# Shaping a nanobody against an MmcQ/YjbR family protein

The starting design is a 126-residue nanobody that sits across a patch of helix, strand and loop on its target, an MmcQ/YjbR family DNA-binding protein from an unclassified Devosia. All structures and binding effects here are computed predictions, so experiments might tell a different story.

Target sequence: MSEPIAARTDFSRVYTLAQAALSDEIMVKEGIAGPCIAYHDQIIAELRETGLLWLKCPADQKVLLLDISPDIYFETDELVGQDGVFIRMTTITDQELALRLSDALASSRRPLSRE

Starting nanobody: QVQLQESGGGLVQAGGSLTLSCAVSGLTDRVVVMGWFRQAPGKEREFVAAILRSFDVTYYTDSVKGRFTISRDNAKNTVFLQMNSLKPEDTAVYYCAAAEVVNINSPPSESQYDYWGQGTQVTVSS

Backbone model:
């Protein structure tokens, strides 16, 4: 497959994985840049462009992802020091994406810091 | 504001088919889901089908699965309900509705829909 189908296919993948991996507390809505999933008022993931997913991720926790898997995770200058990380959807497996979605939900339900 | 206009209702014999259309206009930027509800005489309005605006996810109530198909034409901001194998029990006023939020695992409840059409009558004769 030399070319992926449009952004709709990418978000359908996110939607299906979130249905399987997350509780029924998740809402789908249209975000500023594209379709997104949210927990209450907190956006967990948002499709920004074809193949590009923004994922909620605490700023201190994304450092490891960026270091270990730079072919999957990256940040723009605007995200440095902020919560959130970009995912290259063509490189991430479904299993890993489901795990990241679960982590993002968990981060949304409780404080980021440990005591 | 969002405005919804249904069309395509009418009288049809049992076993027949009918296509409903819903034209969407106005400030549609936040609309994430379009759906169809129906209300039979003396009954509460019930969910029929919904489709997400931006991607291929659909919901159906059990009684219409396999018989009804919801679809959309994004270029025309129009949503369709193809109704096949119609039964007298499908007789109702059908309403188009739009919502800005939908639960990932269930169709939105009636109270979550922000915008409503005026309804179109479908009558299925035996």
């Amino acid at each position: 497959m030399s070319e992926p189908i449009a952004a709709r296919t990418d978000f359908s993948r996110v939607y299906t994985l979130a249905q399987a991996a997350l509780s029924d507390e998740i809402m789908v809505k249209e975000g500023i840049a594209g379709p997104c999933i949210a927990y209450h008022d907190q956006i967990i993931a948002e499709l920004r462009e074809t193949g590009l997913l923004w994922l909620k991720c605490p700023a201190d926790q994304k450092v490891l992802l960026l270091d270990i898997s730079p072919d999957i995770y990256f940040e723009t200058d605007e995200l440095v020091g902020q919560d959130g990380v970009f995912i290259r959807m063509t490189t991430i497996t479904d299993q890993e994406l489901a795990l990241r979605l679960s982590d993002a939900l968990a981060s949304s339900r409780r404080p980021l810091s440990r005591e | 504001q969002v405005q919804l206009q249904e069309s395509g209702g009418g009288l049809v014999q049992a076993g027949g088919s009918l296509t409903l259309s819903c034209a969407v206009s106005g400030l549609t930027d936040r609309v994430v889901v379009m759906g169809w509800f129906r209300q039979a005489p003396g009954k509460e309005r019930e969910f029929v089908a919904a489709i997400l605006r931006s991607f291929d996810v659909t919901y159906y109530t059990d009684s219409v699965k396999g018989r009804f198909t919801i679809s959309r034409d994004n270029a025309k901001n129009t949503v369709f309900l193809q109704m096949n194998s119609l039964k007298p029990e499908d007789t109702a006023v059908y309403y188009c509705a739009a919502a800005e939020v939908v639960n990932i695992n269930s169709p939105p409840s009636e109270s979550q829909y922000d915008y409503w059409g005026q309804g179109t009558q479908v009558t299925v004769s035996s």

Residues are numbered sequentially along each chain, without an antibody numbering scheme.

The binder's CDR3 loop runs along the target, with backbone-to-backbone hydrogen bonds from V102 to target V28 and from I104 to target I26. Binder V101 and N103 rest against target M27.

In CDR2, binder L52, F55 and V57 gather around target Y15, which also hydrogen-bonds to binder Y59. Binder S54 hydrogen-bonds to target R8 and E30. From CDR1, V32 leans on target V28 and K29, while framework residue R72 puts a positive charge near the target's positive R8.

## Round 1: I104H

Q: What's the likely effect of I104H?

A: A large predicted loss in binding. Isoleucine nestles among target Y15, A18, Q19, I26 and V28, and with histidine the binder has no reliable modelled position. A flat, polar ring probably fits this largely hydrophobic pocket poorly. I104 stays.

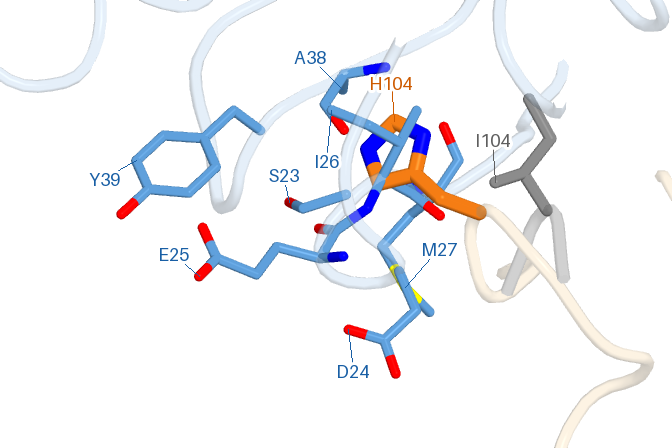
I104H laid onto the earlier design's pose near target I26, M27 and Y39, with the old side chain gray, the new one orange and target residues blue. Throughout, dashed lines are the polar contacts of just the one model drawn; only those that persist from model to model count as bonds in the text.

## Round 2: V32Y and V102L

Q: Does the nanobody bind better with V32Y and V102L?

A: No, it is predicted to bind far worse. Both valines meet the strand around target V28, and the variant cannot be placed with confidence. Larger side chains may crowd that strand, though either substitution could be responsible. Neither is kept.

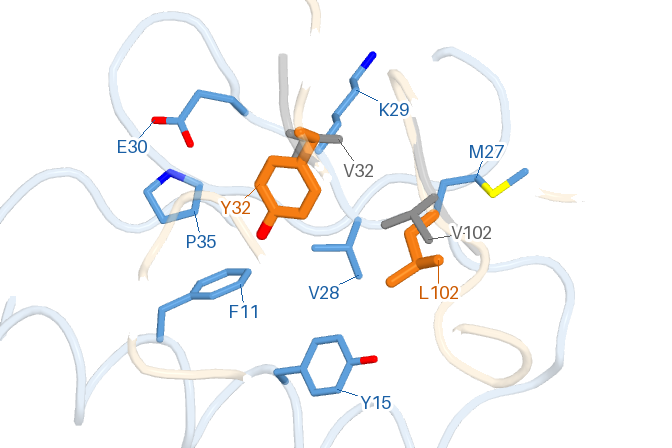
V32Y and V102L beside target Y15, M27, V28 and K29.

## Round 3: N103G

Q: Is the effect of N103G on affinity positive, negative, or null?

A: Strongly negative, as modelled. Asparagine lies against target M27, and with glycine the binding arrangement becomes uncertain. Glycine's flexibility may loosen the stretch between binder V102 and I104, whose backbones pair with the target. N103 remains.

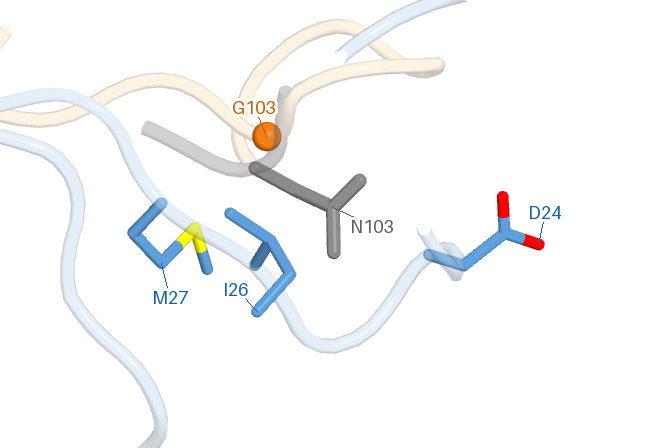
N103G near target D24, I26 and M27.

## Round 4: N105Y

Q: What is N105Y likely to do?

A: Predicted binding falls sharply. Asparagine only grazes target Q19, L22, S23 and D24, yet tyrosine leaves no dependable model of the complex. Its long aromatic side chain may be too big for this spot, and the substitution is dropped.

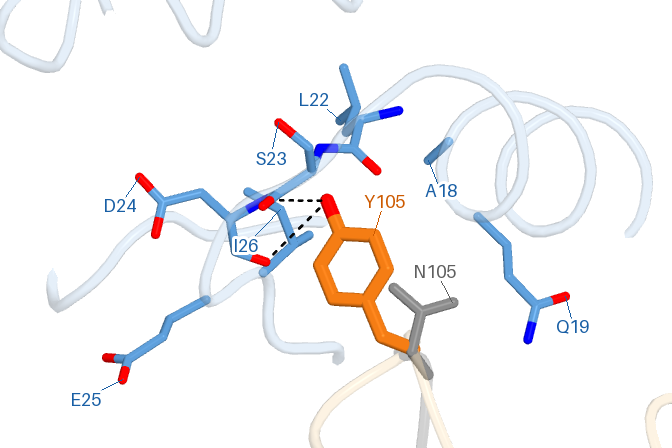
N105Y alongside target Q19, L22, S23 and D24.

## Round 5: S54K and V102D

Q: Do S54K and V102D make the nanobody bind better?

A: No, computed binding is about the same. Binder K54 forms a salt bridge with target E30, replacing serine's hydrogen bonds to R8 and E30. Binder D102 keeps its backbone bond with target V28 and adds a hydrogen bond to Y15, but binder I104 loses its packing against V28. The new polar contacts may only repay what is lost. Neither substitution carries forward.

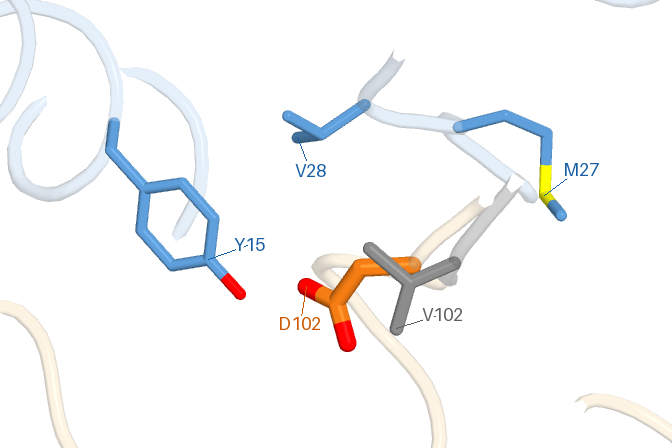
V102D with target Y15, M27 and V28.

## Round 6: N103R

Q: Is N103R positive, negative, or neutral for affinity?

A: Negative, by prediction. Asparagine's contact with target M27 gives way to an uncertain placement of the binder. Since glycine also fares badly, a compact side chain may best support this loop's shape. The starting design is still the best design so far.

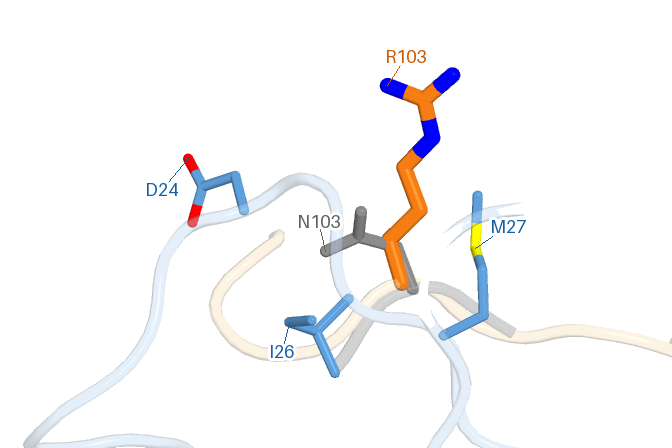
N103R next to target D24, I26 and M27.

## Round 7: D56P and I104N

Q: What's the likely effect of D56P with I104N?

A: A steep drop in expected binding. Binder D56 only brushes target S12, whereas I104 fills the pocket between helix and strand. No convincing complex emerges once both change. Polar asparagine in that pocket is a plausible cause, echoing I104H, but proline could also distort CDR2. Both are discarded.

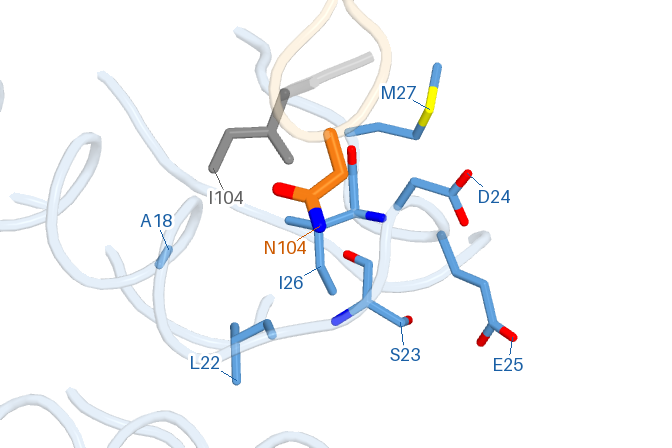
I104N laid onto the earlier design's pose, near target A18, L22 and I26.

## Round 8: N105H

Q: Does the nanobody bind the target better with N105H?

A: Yes, predicted binding improves. Where asparagine skims the surface, histidine rests against target Q19 and hydrogen-bonds to the backbone of L22. Its small polar ring seems to bridge the gap without tyrosine's bulk. This variant becomes the best design so far.

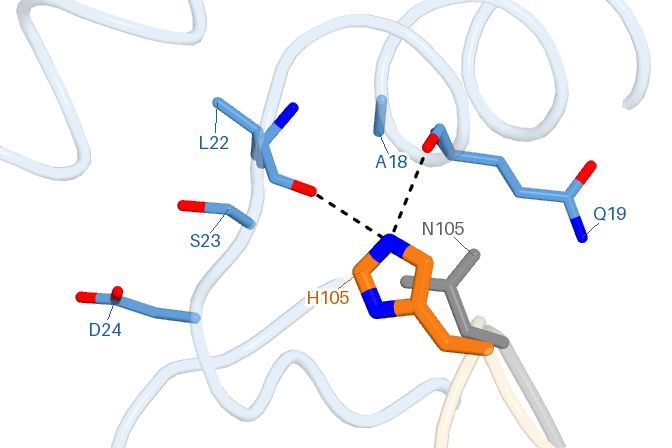
N105H beside target Q19, L22 and D24.

## Round 9: V101H

Q: Is the effect of V101H on affinity positive, negative, or null?

A: The computed effect is negative. Valine sits against target M27, while histidine contacts K29 instead, and binder F55 loses its packing on target Y15. Trading a snug hydrophobic contact for a larger polar ring may nudge the wider interface. V101 is retained.

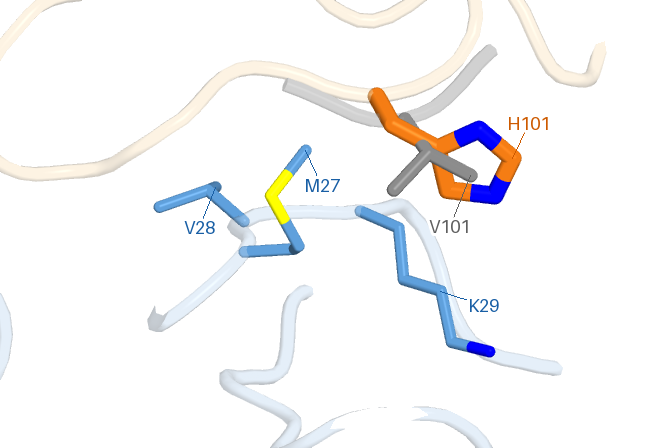
V101H along target M27, V28 and K29.

## Round 10: I104M

Q: What should we expect from I104M?

A: A loss in modelled binding. Methionine keeps isoleucine's pocket contacts and also reaches target I37. Elsewhere, however, binder V32 lifts off target V28, and binder S54 loses its hydrogen bond to target E30. The pocket appears to favor isoleucine's compact, branched shape as well as its hydrophobicity, and I104 stays.

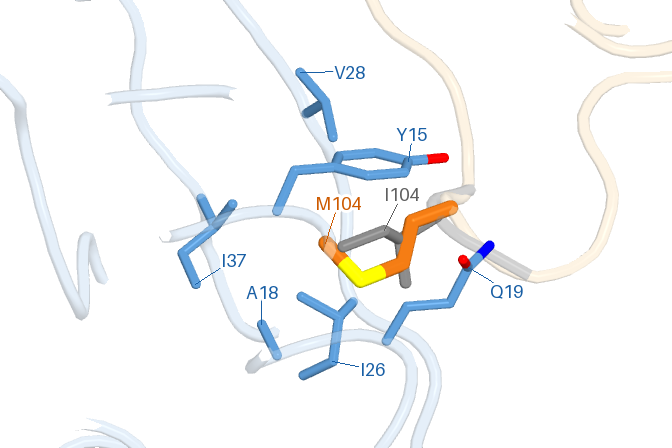
I104M among target Y15, A18, I26, V28 and I37.

## Round 11: R30S

Q: Is binding better with R30S?

A: No, it is predicted to be much the same. Binder R30 has only a glancing contact with target E30, and serine makes no lasting contact, although binder V101 picks up target K29. The arginine's charge apparently contributes little from here. R30S is not adopted.

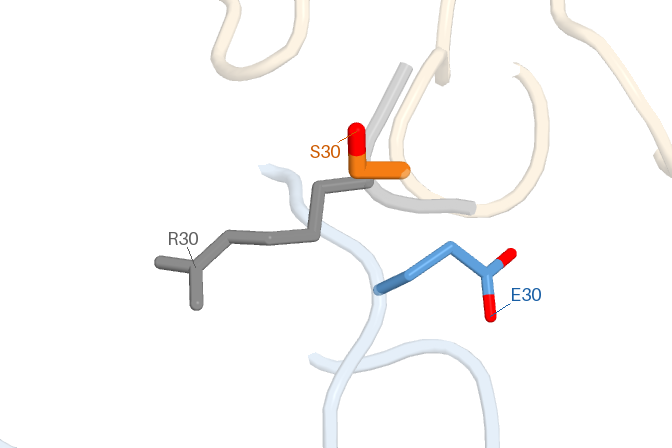
The binder's R30S substitution near target E30.

## Round 12: P107Q

Q: Does P107Q have a positive, negative, or null effect on affinity?

A: A negative one, as computed. Proline lightly touches target Y15, and glutamine has no persistent partner. That small difference hardly explains the result, though proline's rigid ring may help hold CDR3 in shape. P107 remains.

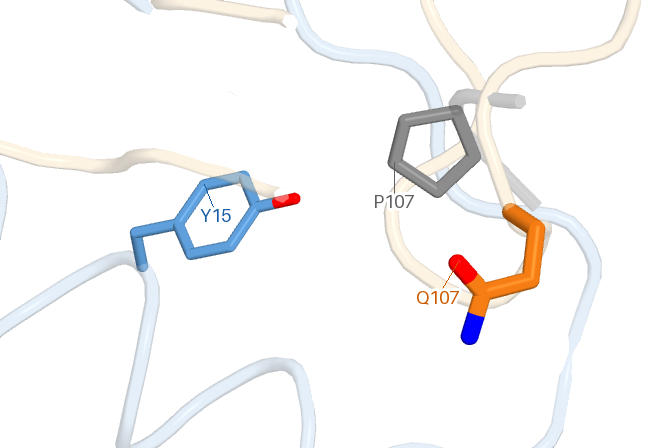
P107Q near target Y15.

## Round 13: L52M and F55R

Q: What's the likely result of L52M plus F55R?

A: A large loss in predicted binding. Binder L52 meets target Y15, and binder F55 lies among target F11, S12, Y15, V28 and P35. The variant has no trustworthy bound position. A charge in this largely nonpolar patch is a reasonable suspect, but neither substitution is tested alone. Both are set aside.

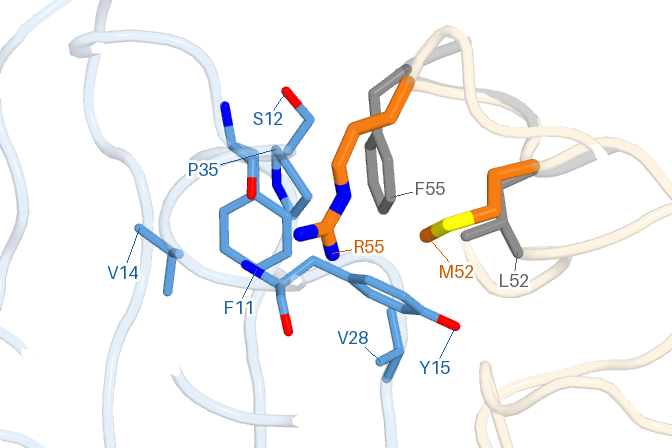
F55R and L52M laid onto the earlier design's pose, with target F11, Y15, V28 and P35.

## Round 14: S109D

Q: Does the nanobody bind better with S109D?

A: Yes, it is expected to bind better. Neither serine nor aspartate touches the target consistently, so direct contacts don't explain the gain. Binder H105 does add a hydrogen bond to the backbone of target D24, which suggests a subtle adjustment of CDR3. S109D joins N105H in the best design so far.

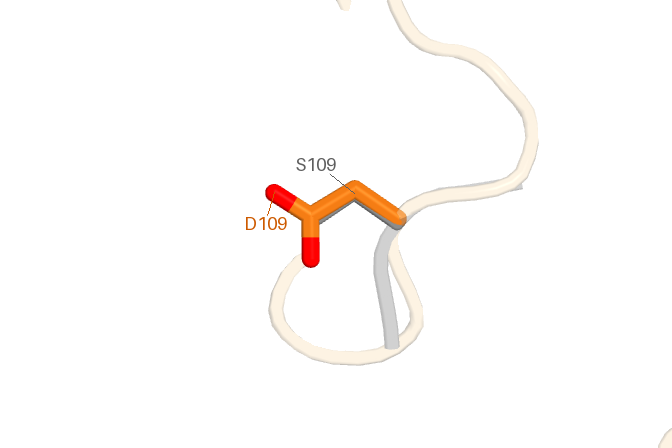
S109D, with no target residue close enough to be drawn.

## Round 15: S54R

Q: Is S54R positive, negative, or null for affinity?

A: Essentially null in the prediction. Serine hydrogen-bonds to target E30, while arginine forms salt bridges with E3 and E30 and lies against P35. Meanwhile, binder R72 comes close to the like-charged target R8, and binder V32 loses target V28. As with lysine at 54, charge pairing may be offset by costs elsewhere. S54 stays.

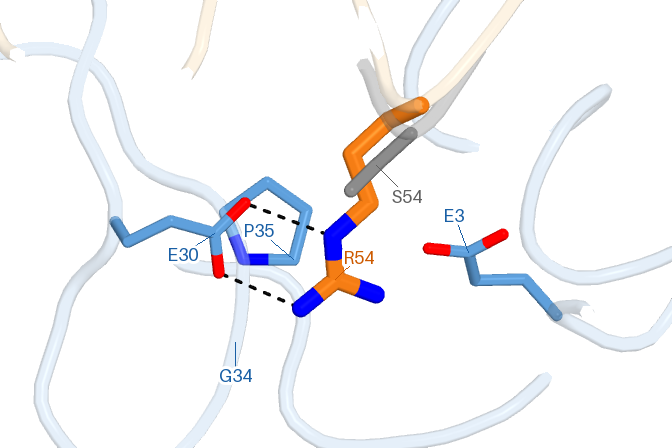
S54R with target E3, E30 and P35.

## Round 16: V32A and V101A

Q: What's the likely effect of V32A with V101A?

A: A gain in predicted binding. Binder A32 keeps target K29 but gives up V28, and binder A101 still touches target M27. Contacts shift in CDR2, where L52 moves from target Y15 to V28, R53 gains target E30, and S54 gains target P35. Binder N103 loses its packing on M27, and binder H105 its bond to target D24.

Smaller side chains may let CDR2 settle closer, though neither alanine can be credited alone. Both enter the best design so far.

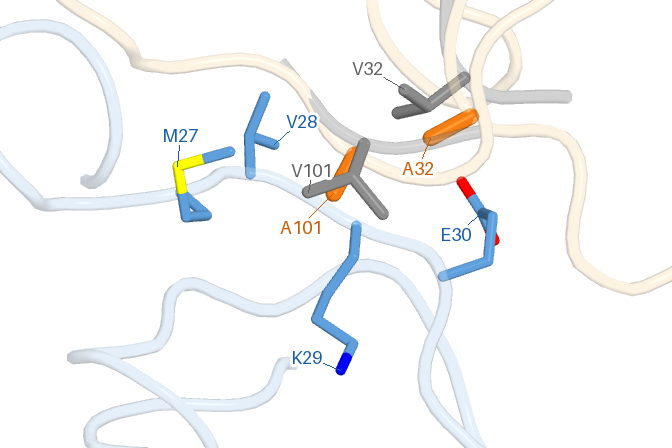
V32A and V101A along target M27, V28, K29 and E30.

## Round 17: A32K

Q: Does A32K make the nanobody bind better?

A: No, modelled binding is far worse. Alanine sits against target K29, whereas lysine touches E30 without forming a salt bridge. Binder I104 gains a backbone hydrogen bond to target Y15, but binder F55 loses target Y15 and V28, and binder Y59 loses its bond to target Q19. A long, positive side chain near K29 probably pushes CDR2 out of place. A32 is kept.

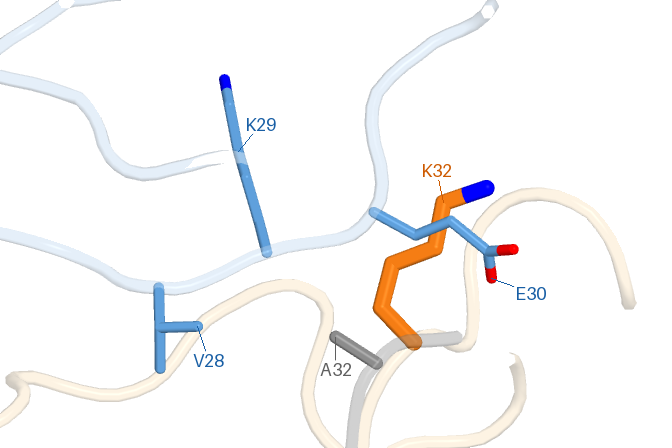
A32K beside target V28, K29 and E30.

## The resulting design

The overall best design carries V32A, V101A, N105H and S109D. It is predicted to bind far better than the start, and its interface is modelled with confidence.

Final nanobody: QVQLQESGGGLVQAGGSLTLSCAVSGLTDRVAVMGWFRQAPGKEREFVAAILRSFDVTYYTDSVKGRFTISRDNAKNTVFLQMNSLKPEDTAVYYCAAAEAVNIHSPPDESQYDYWGQGTQVTVSS

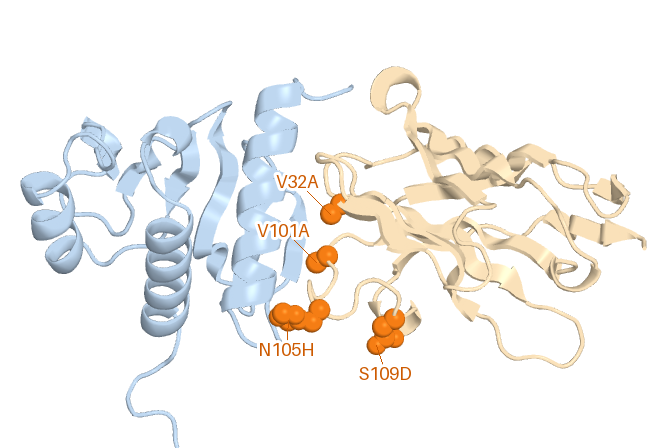
The whole final complex, with the target pale blue, the binder pale orange and side chains that differ from the start shown as orange spheres.

## What this target wants from a binder

The predictions favor hydrophobic anchors around target Y15 and V28. Binder I104 supplies a branched side chain that neither histidine nor methionine matches, while binder F55 lays an aromatic ring against target F11, Y15, V28 and P35. Backbone pairing through binder V102 and I104 aligns CDR3, apparently supported by N103 and P107.

Polar contacts surround this core. Binder H105 reaches target Q19 and the L22 backbone, binder Y59 hydrogen-bonds to target Y15 and Q19, and binder D56 forms a salt bridge with target R8. Serine suffices at binder position 54, where a positive charge brings no clear predicted benefit. Aspartate is favored at 109, probably indirectly.

At binder positions 32 and 101, facing the target strand, the predictions favor small side chains, with the alanine pair doing best. They argue against bulky or positive residues there, as well as tyrosine at 105, glycine or arginine at 103, glutamine at 107, and polar replacements for the hydrophobic anchors.